# Designing a helical minibinder for a DUF4352 domain-containing protein

The target, a DUF4352 domain-containing protein from Bacteroidota, poses a problem of mixed chemistry. Its site is mostly loops, where phenylalanine, valine and methionine lie among acidic and basic side chains. A binder must cover the oily surface while accommodating the charges around it.

Target sequence: MKRSVKHSISAMALASFMFIAFGSMDDDKNESDSSSGGTSVNADVSTTKKIGETLPTKYFDVTVNSAGVDDRVNTGNEFSNLPREEGTRYLIINTTFKNTSNESRAIFEGEVLINYNGQEYLYDKSEVVMAEGWGLFFDQINPLTSKTTNIVYKIPAEIKGVAYYRPGRSGKKDLIELGNIE

Starting binder, 72 residues in two helices joined by a loop: NEEQEEEIEQMQRVLGFIEQRMEFIRARLAARKAGGNEEEEEEEEAAEEMLAELEEKFKELFAKLMEILAEQ

All structures and outcomes here are computed predictions, not assay measurements. Each candidate is made from the current lead, the best design so far, and compared with it. Target residues are labelled as such; all others belong to the binder.

## F62Y

Q: In your view, does F62Y make the binder stick better to the target?

A: No, it makes predicted binding worse. F62, in helix 2, has no steady contact with the target, yet adding a hydroxyl leaves the binder without a reliable placement. The contacts do not explain why. The starting design remains the current lead.

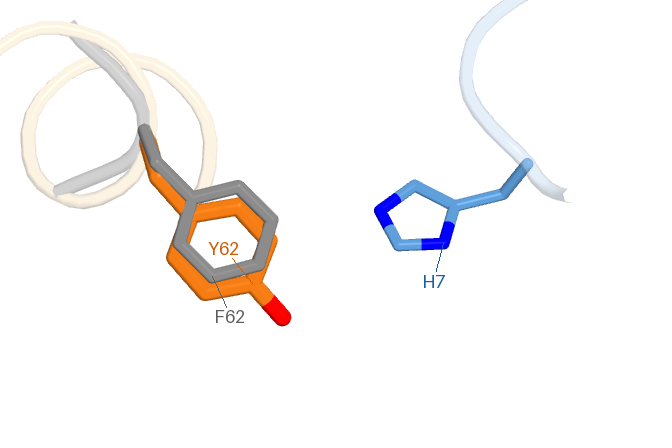
F62Y overlaid on the earlier pose near target H7, with the old side chain gray, the new one orange and target residues blue. These views use one predicted model apiece and draw its polar contacts as dashes; a bond that most other predictions lack is treated as absent in the text.

## E53H

Q: True or false: relative to the current lead, E53H would favor binding.

A: False; it is predicted to disfavor binding strongly. E53, in helix 2, rests against target V128, whereas the histidine variant cannot be positioned with confidence. A flexible acid may suit this spot, near target K125, better than a mostly neutral ring. E53 stays.

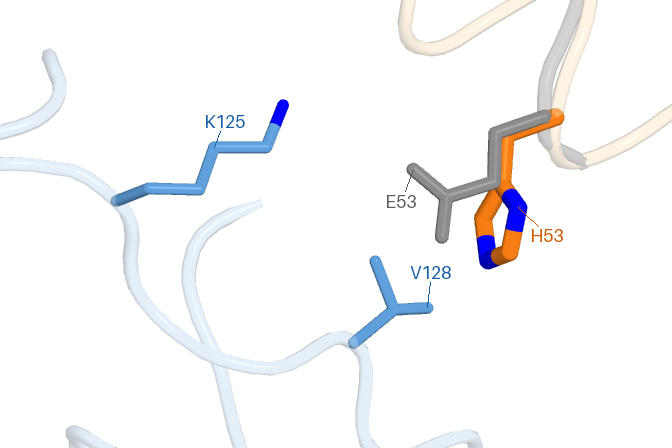
E53H overlaid on the earlier pose, with target K125 and V128.

## V14Y

Q: Does binding to the target get worse or better with V14Y?

A: Worse, the prediction says. V14, in helix 1, nestles against target F79 and M130. With tyrosine there is no dependable pose, which suggests that its large, polar-tipped ring fits poorly between these hydrophobic residues. Valine is kept.

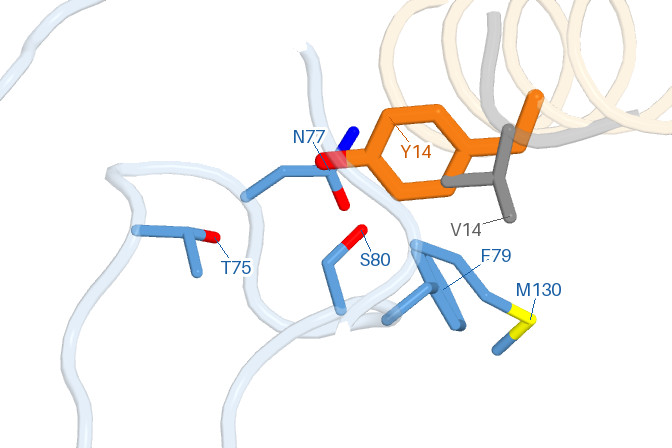
V14Y overlaid on the earlier pose, with target N77, F79, S80 and M130.

## E49W

Q: Does E49W make this a weaker binder of the target?

A: Yes, much weaker, as computed. E49, in helix 2, has no consistent partner in the current lead, and the tryptophan variant's placement is uncertain. Losing an acid near target K125 may matter, as may the added bulk. E49 is retained.

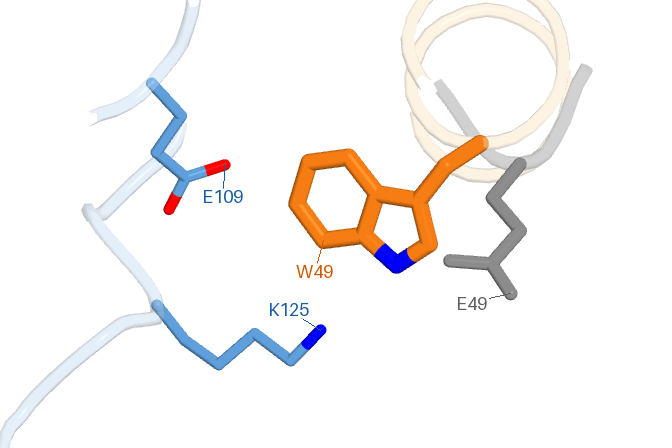
E49W with target E109 and K125.

## R21K

Q: Would you say R21K makes the binder stick better?

A: Yes, it improves predicted binding. R21, in helix 1, lies against target F137 and forms salt bridges with target E132 and D139, close to the like charge of target K147. Lysine keeps all of this except the bridge to target E132.

The binder also shifts, bringing F24 against target D139 and breaking the salt bridge between E43 and target R169. Since the gain comes despite lost bridges, the smaller charged group may allow a better overall fit. K21 is carried forward.

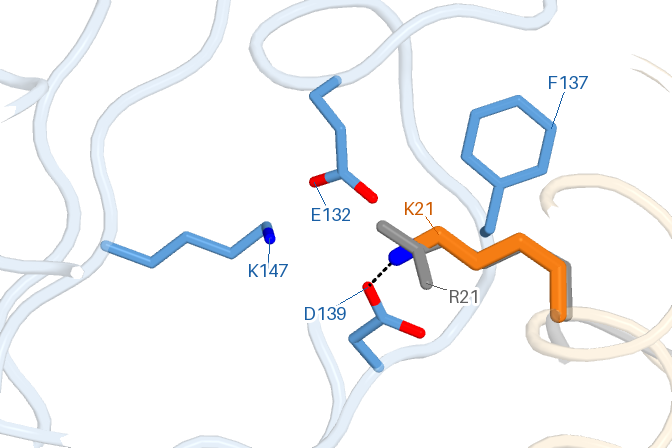
R21K with target E132, F137, D139 and K147.

## G35R

Q: True or false: G35R would favor binding to the target.

A: False; modelled binding falls sharply. G35, at the end of helix 1, makes no lasting target contact, and the arginine variant finds no convincing pose. Glycine permits backbone angles that other residues resist, so it may be needed for the turn into the loop. It stays.

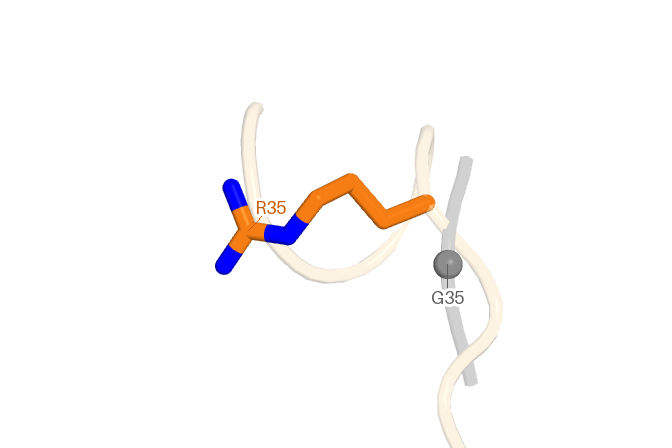
G35R overlaid on the earlier pose, with no target residue close enough to draw.

## L54V

Q: Can you tell whether binding gets worse or better with L54V?

A: Most likely neither, by prediction. L54, in helix 2, touches target F137, while the shorter valine meets target M130 in a shifted pose. Contacts are lost between V14 and target M130, R28 and target Q140, and E39 and target R169. The new packing may offset those losses, but the current lead keeps leucine.

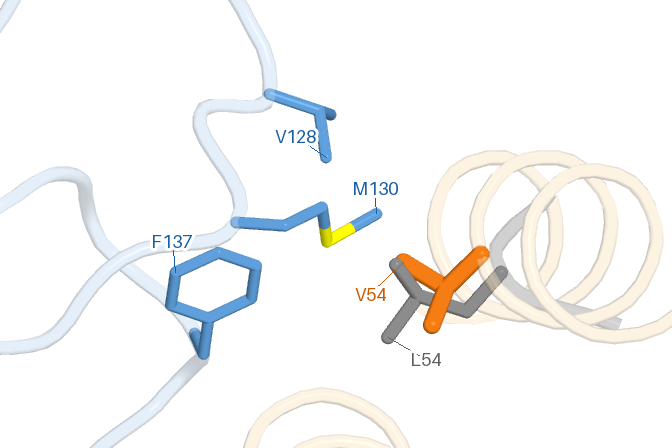
L54V with target V128, M130 and F137.

## N37R

Q: Does N37R weaken the binder's hold on the target?

A: No, the predicted hold is much stronger. Neither asparagine nor arginine at this loop position contacts the target steadily, although the pose shifts. Direct contacts therefore do not explain the gain. One possibility is that a positive charge steadies the run of binder glutamates that follows it. R37 joins K21 in the current lead.

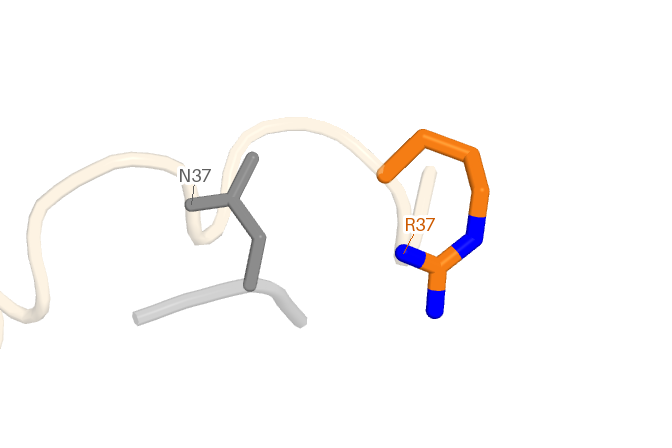
N37R with the old binder overlaid on the new pose and no target residue in drawing range.

## E45W

Q: Do you think E45W helps the binder stick to the target?

A: No, it makes computed binding far worse. E45, in helix 2, has no regular target partner, and tryptophan leaves the pose unresolved. No lost contact accounts for this, though a large aromatic group might disturb how the helix settles on the target. The substitution is dropped.

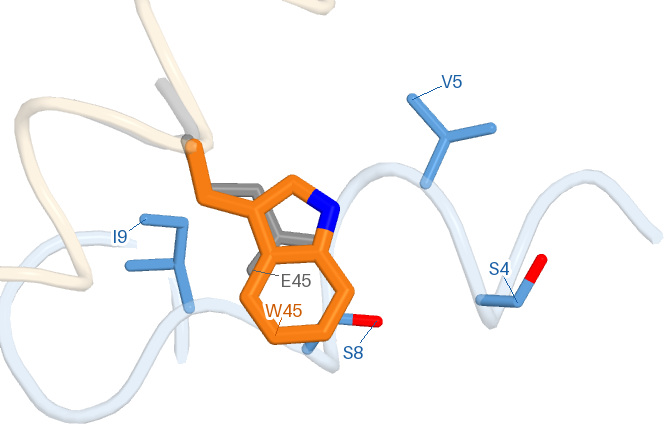
E45W overlaid on the earlier pose, with target S4, V5, S8 and I9.

## E49Y

Q: True or false: relative to the current lead, E49Y would favor binding.

A: False; binding is expected to suffer greatly. E49 still lacks a steady contact, and tyrosine, like tryptophan before it, gives no trustworthy placement. Both exchange a negative charge for an aromatic ring, so these candidates cannot separate the effects of charge and shape. Glutamate stays.

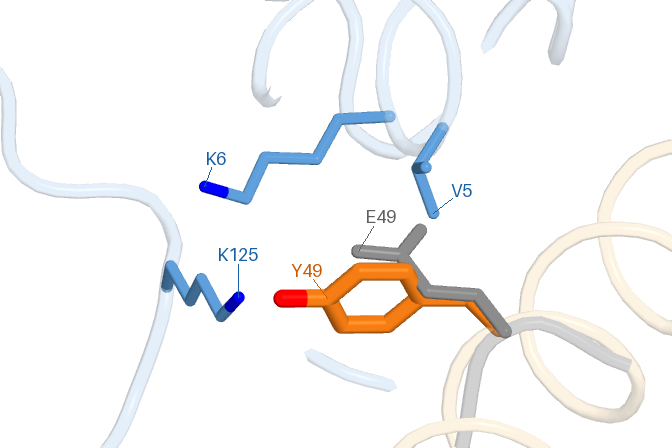
E49Y overlaid on the earlier pose, with target V5, K6 and K125.

## E7Q and E45A

Q: Does binding get worse or better with E7Q and E45A together?

A: Better, according to the prediction. E7, in helix 1, leans on target F79 but puts its negative charge beside target E78. Glutamine, similar in size but neutral, keeps the packing and hydrogen-bonds to that acid.

Position 45 has no steady target contact before or after. Relief of repulsion at position 7 is a plausible explanation, but this candidate alone cannot assign the credit. Both substitutions enter the current lead.

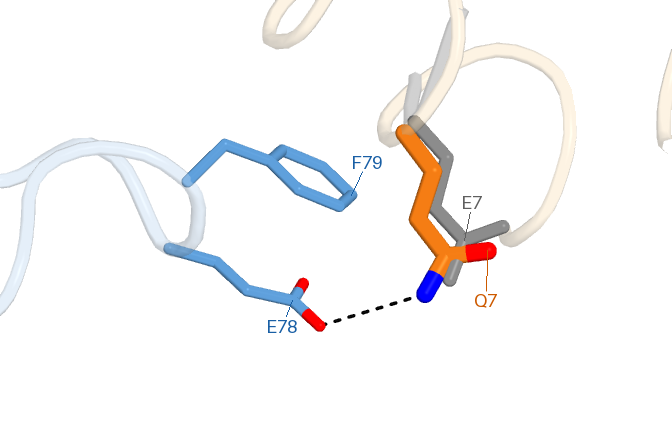
E7Q with target E78 and F79.

## Q7E

Q: Does Q7E make this a weaker binder?

A: Yes, it is modelled as weaker. Packing against target F79 persists, but the hydrogen bond to target E78 gives way to neighboring negative charges again. Because A45 remains, this reversal isolates position 7 and shows that glutamine contributes in its own right. Q7 is kept.

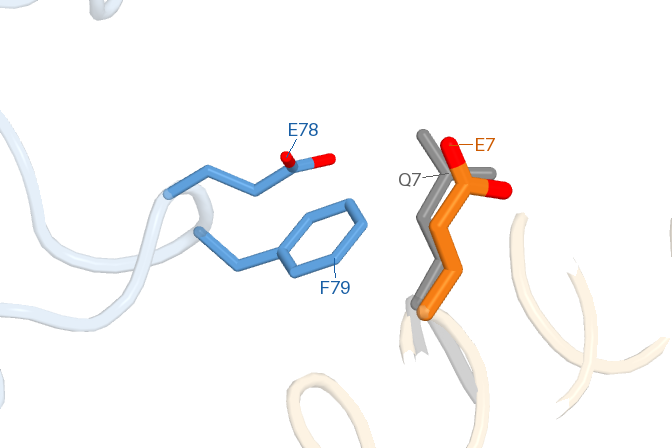
Q7E with target E78 and F79, the old binder overlaid on the new pose.

## A46I

Q: In your view, does A46I make the binder stick better?

A: No, predicted binding stays roughly where it was. A46, in helix 2, sits against target F138, and isoleucine also reaches target F108. Elsewhere, R37 gains a salt bridge with target E103, while M50 loses touch with target V128 and F138. The gains and losses appear to cancel, and alanine stays.

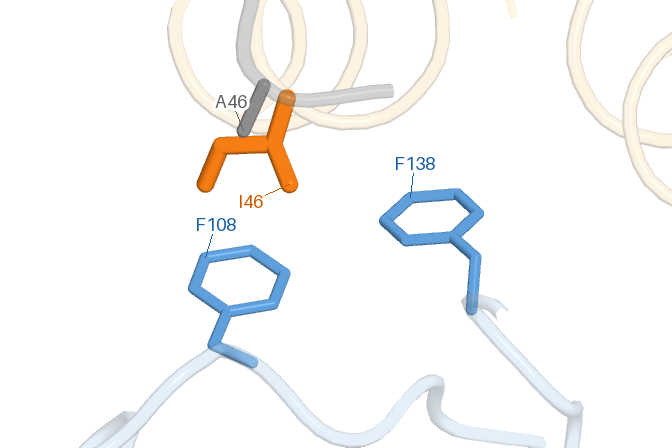
A46I with target F108 and F138.

## E6R

Q: True or false: E6R would favor binding to the target.

A: False; computed binding is essentially unaffected. Neither side chain at this helix 1 position engages the target steadily, which probably explains why even a charge reversal is tolerated right beside the sensitive position 7. The current lead keeps E6.

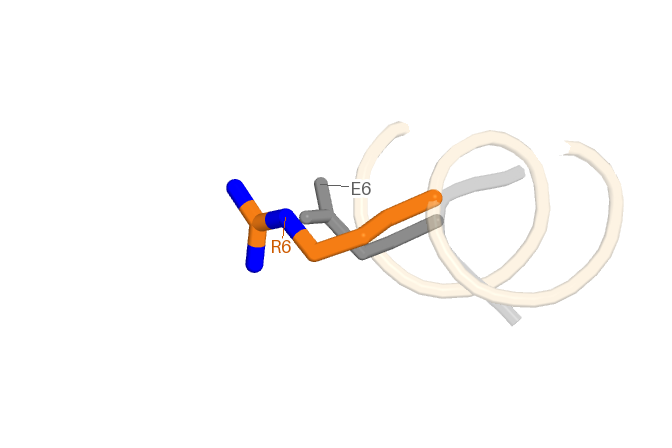
E6R, with no target residue near enough to show.

## M66Q

Q: Can you tell whether M66Q makes binding worse or better?

A: Neither, as far as the prediction goes. Position 66, late in helix 2, makes no persistent target contact as methionine or glutamine, so the added polarity seems to matter little to the interface. M66 remains.

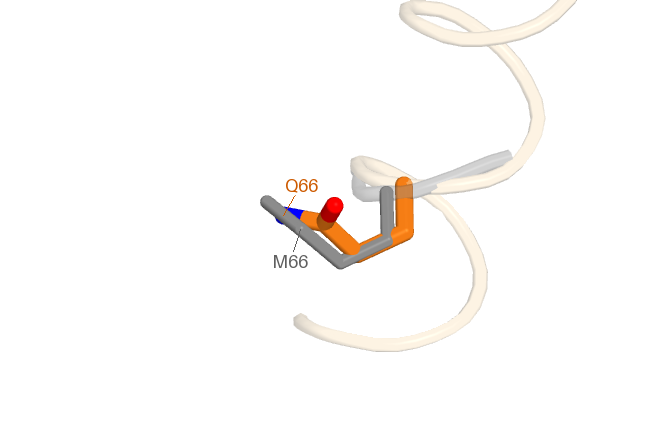
M66Q, with no target residue within drawing distance.

## M11L

Q: Does M11L make this a weaker binder of the target?

A: No, predicted binding is about unchanged. Methionine and leucine at this helix 1 position both meet target F79, although the pose moves. Either hydrophobic side chain apparently serves to cover the ring. M11 is retained.

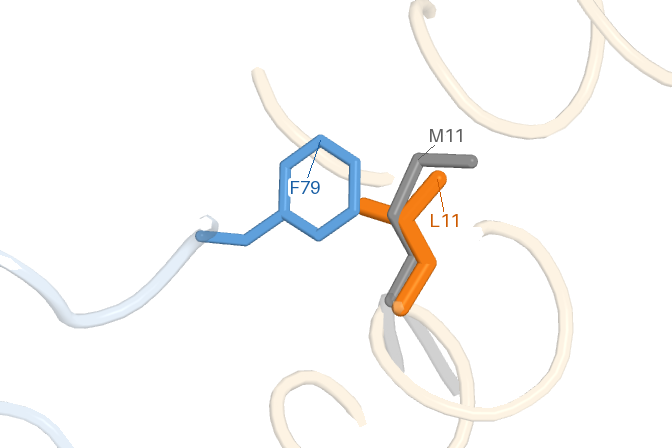
M11L with target F79.

## The final design

The best design overall carries E7Q, R21K, N37R and E45A. It is predicted to bind far better than the starting design, and its interface is modelled with confidence.

Final sequence: NEEQEEQIEQMQRVLGFIEQKMEFIRARLAARKAGGREEEEEEEAAAEEMLAELEEKFKELFAKLMEILAEQ

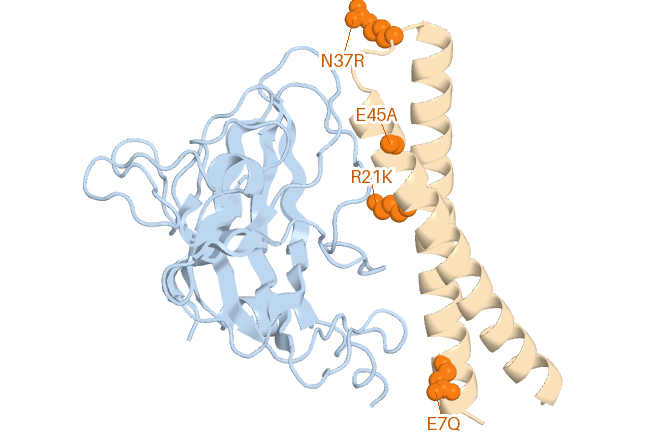
The final complex, with the target pale blue, the binder pale orange and the side chains that differ from the start as orange spheres.

## What this target wants from a binder

The predictions favor a hydrophobic face spread across both helices. M11, V14 and L61 cover target F79, while V14, F17 and I18 meet target M130. F17, M50 and L54 lie against target F137, and A46, A47 and M50 against target F138. Modest aliphatic exchanges at positions 11, 46 and 54 are tolerated without clear gain.

Around this face, the predictions favor polar side chains matched to their neighbors. Position 7 prefers a neutral amide beside target E78, and Q10 hydrogen-bonds to the same target loop. Position 21 prefers lysine to arginine beside target D139. In the final model, E40 and E43 pair with target R169, and E49 and E53 with target K125, which may explain why replacing the latter two is so costly. Away from direct contact, the predictions favor glycine at 35 and arginine at 37.

They argue against an acid at position 7, tyrosine at 14 or 62, arginine at 35, tryptophan at 45, large aromatics at 49 and histidine at 53. Several of these positions have no steady target contact, so the lack of one does not make a residue safe to change.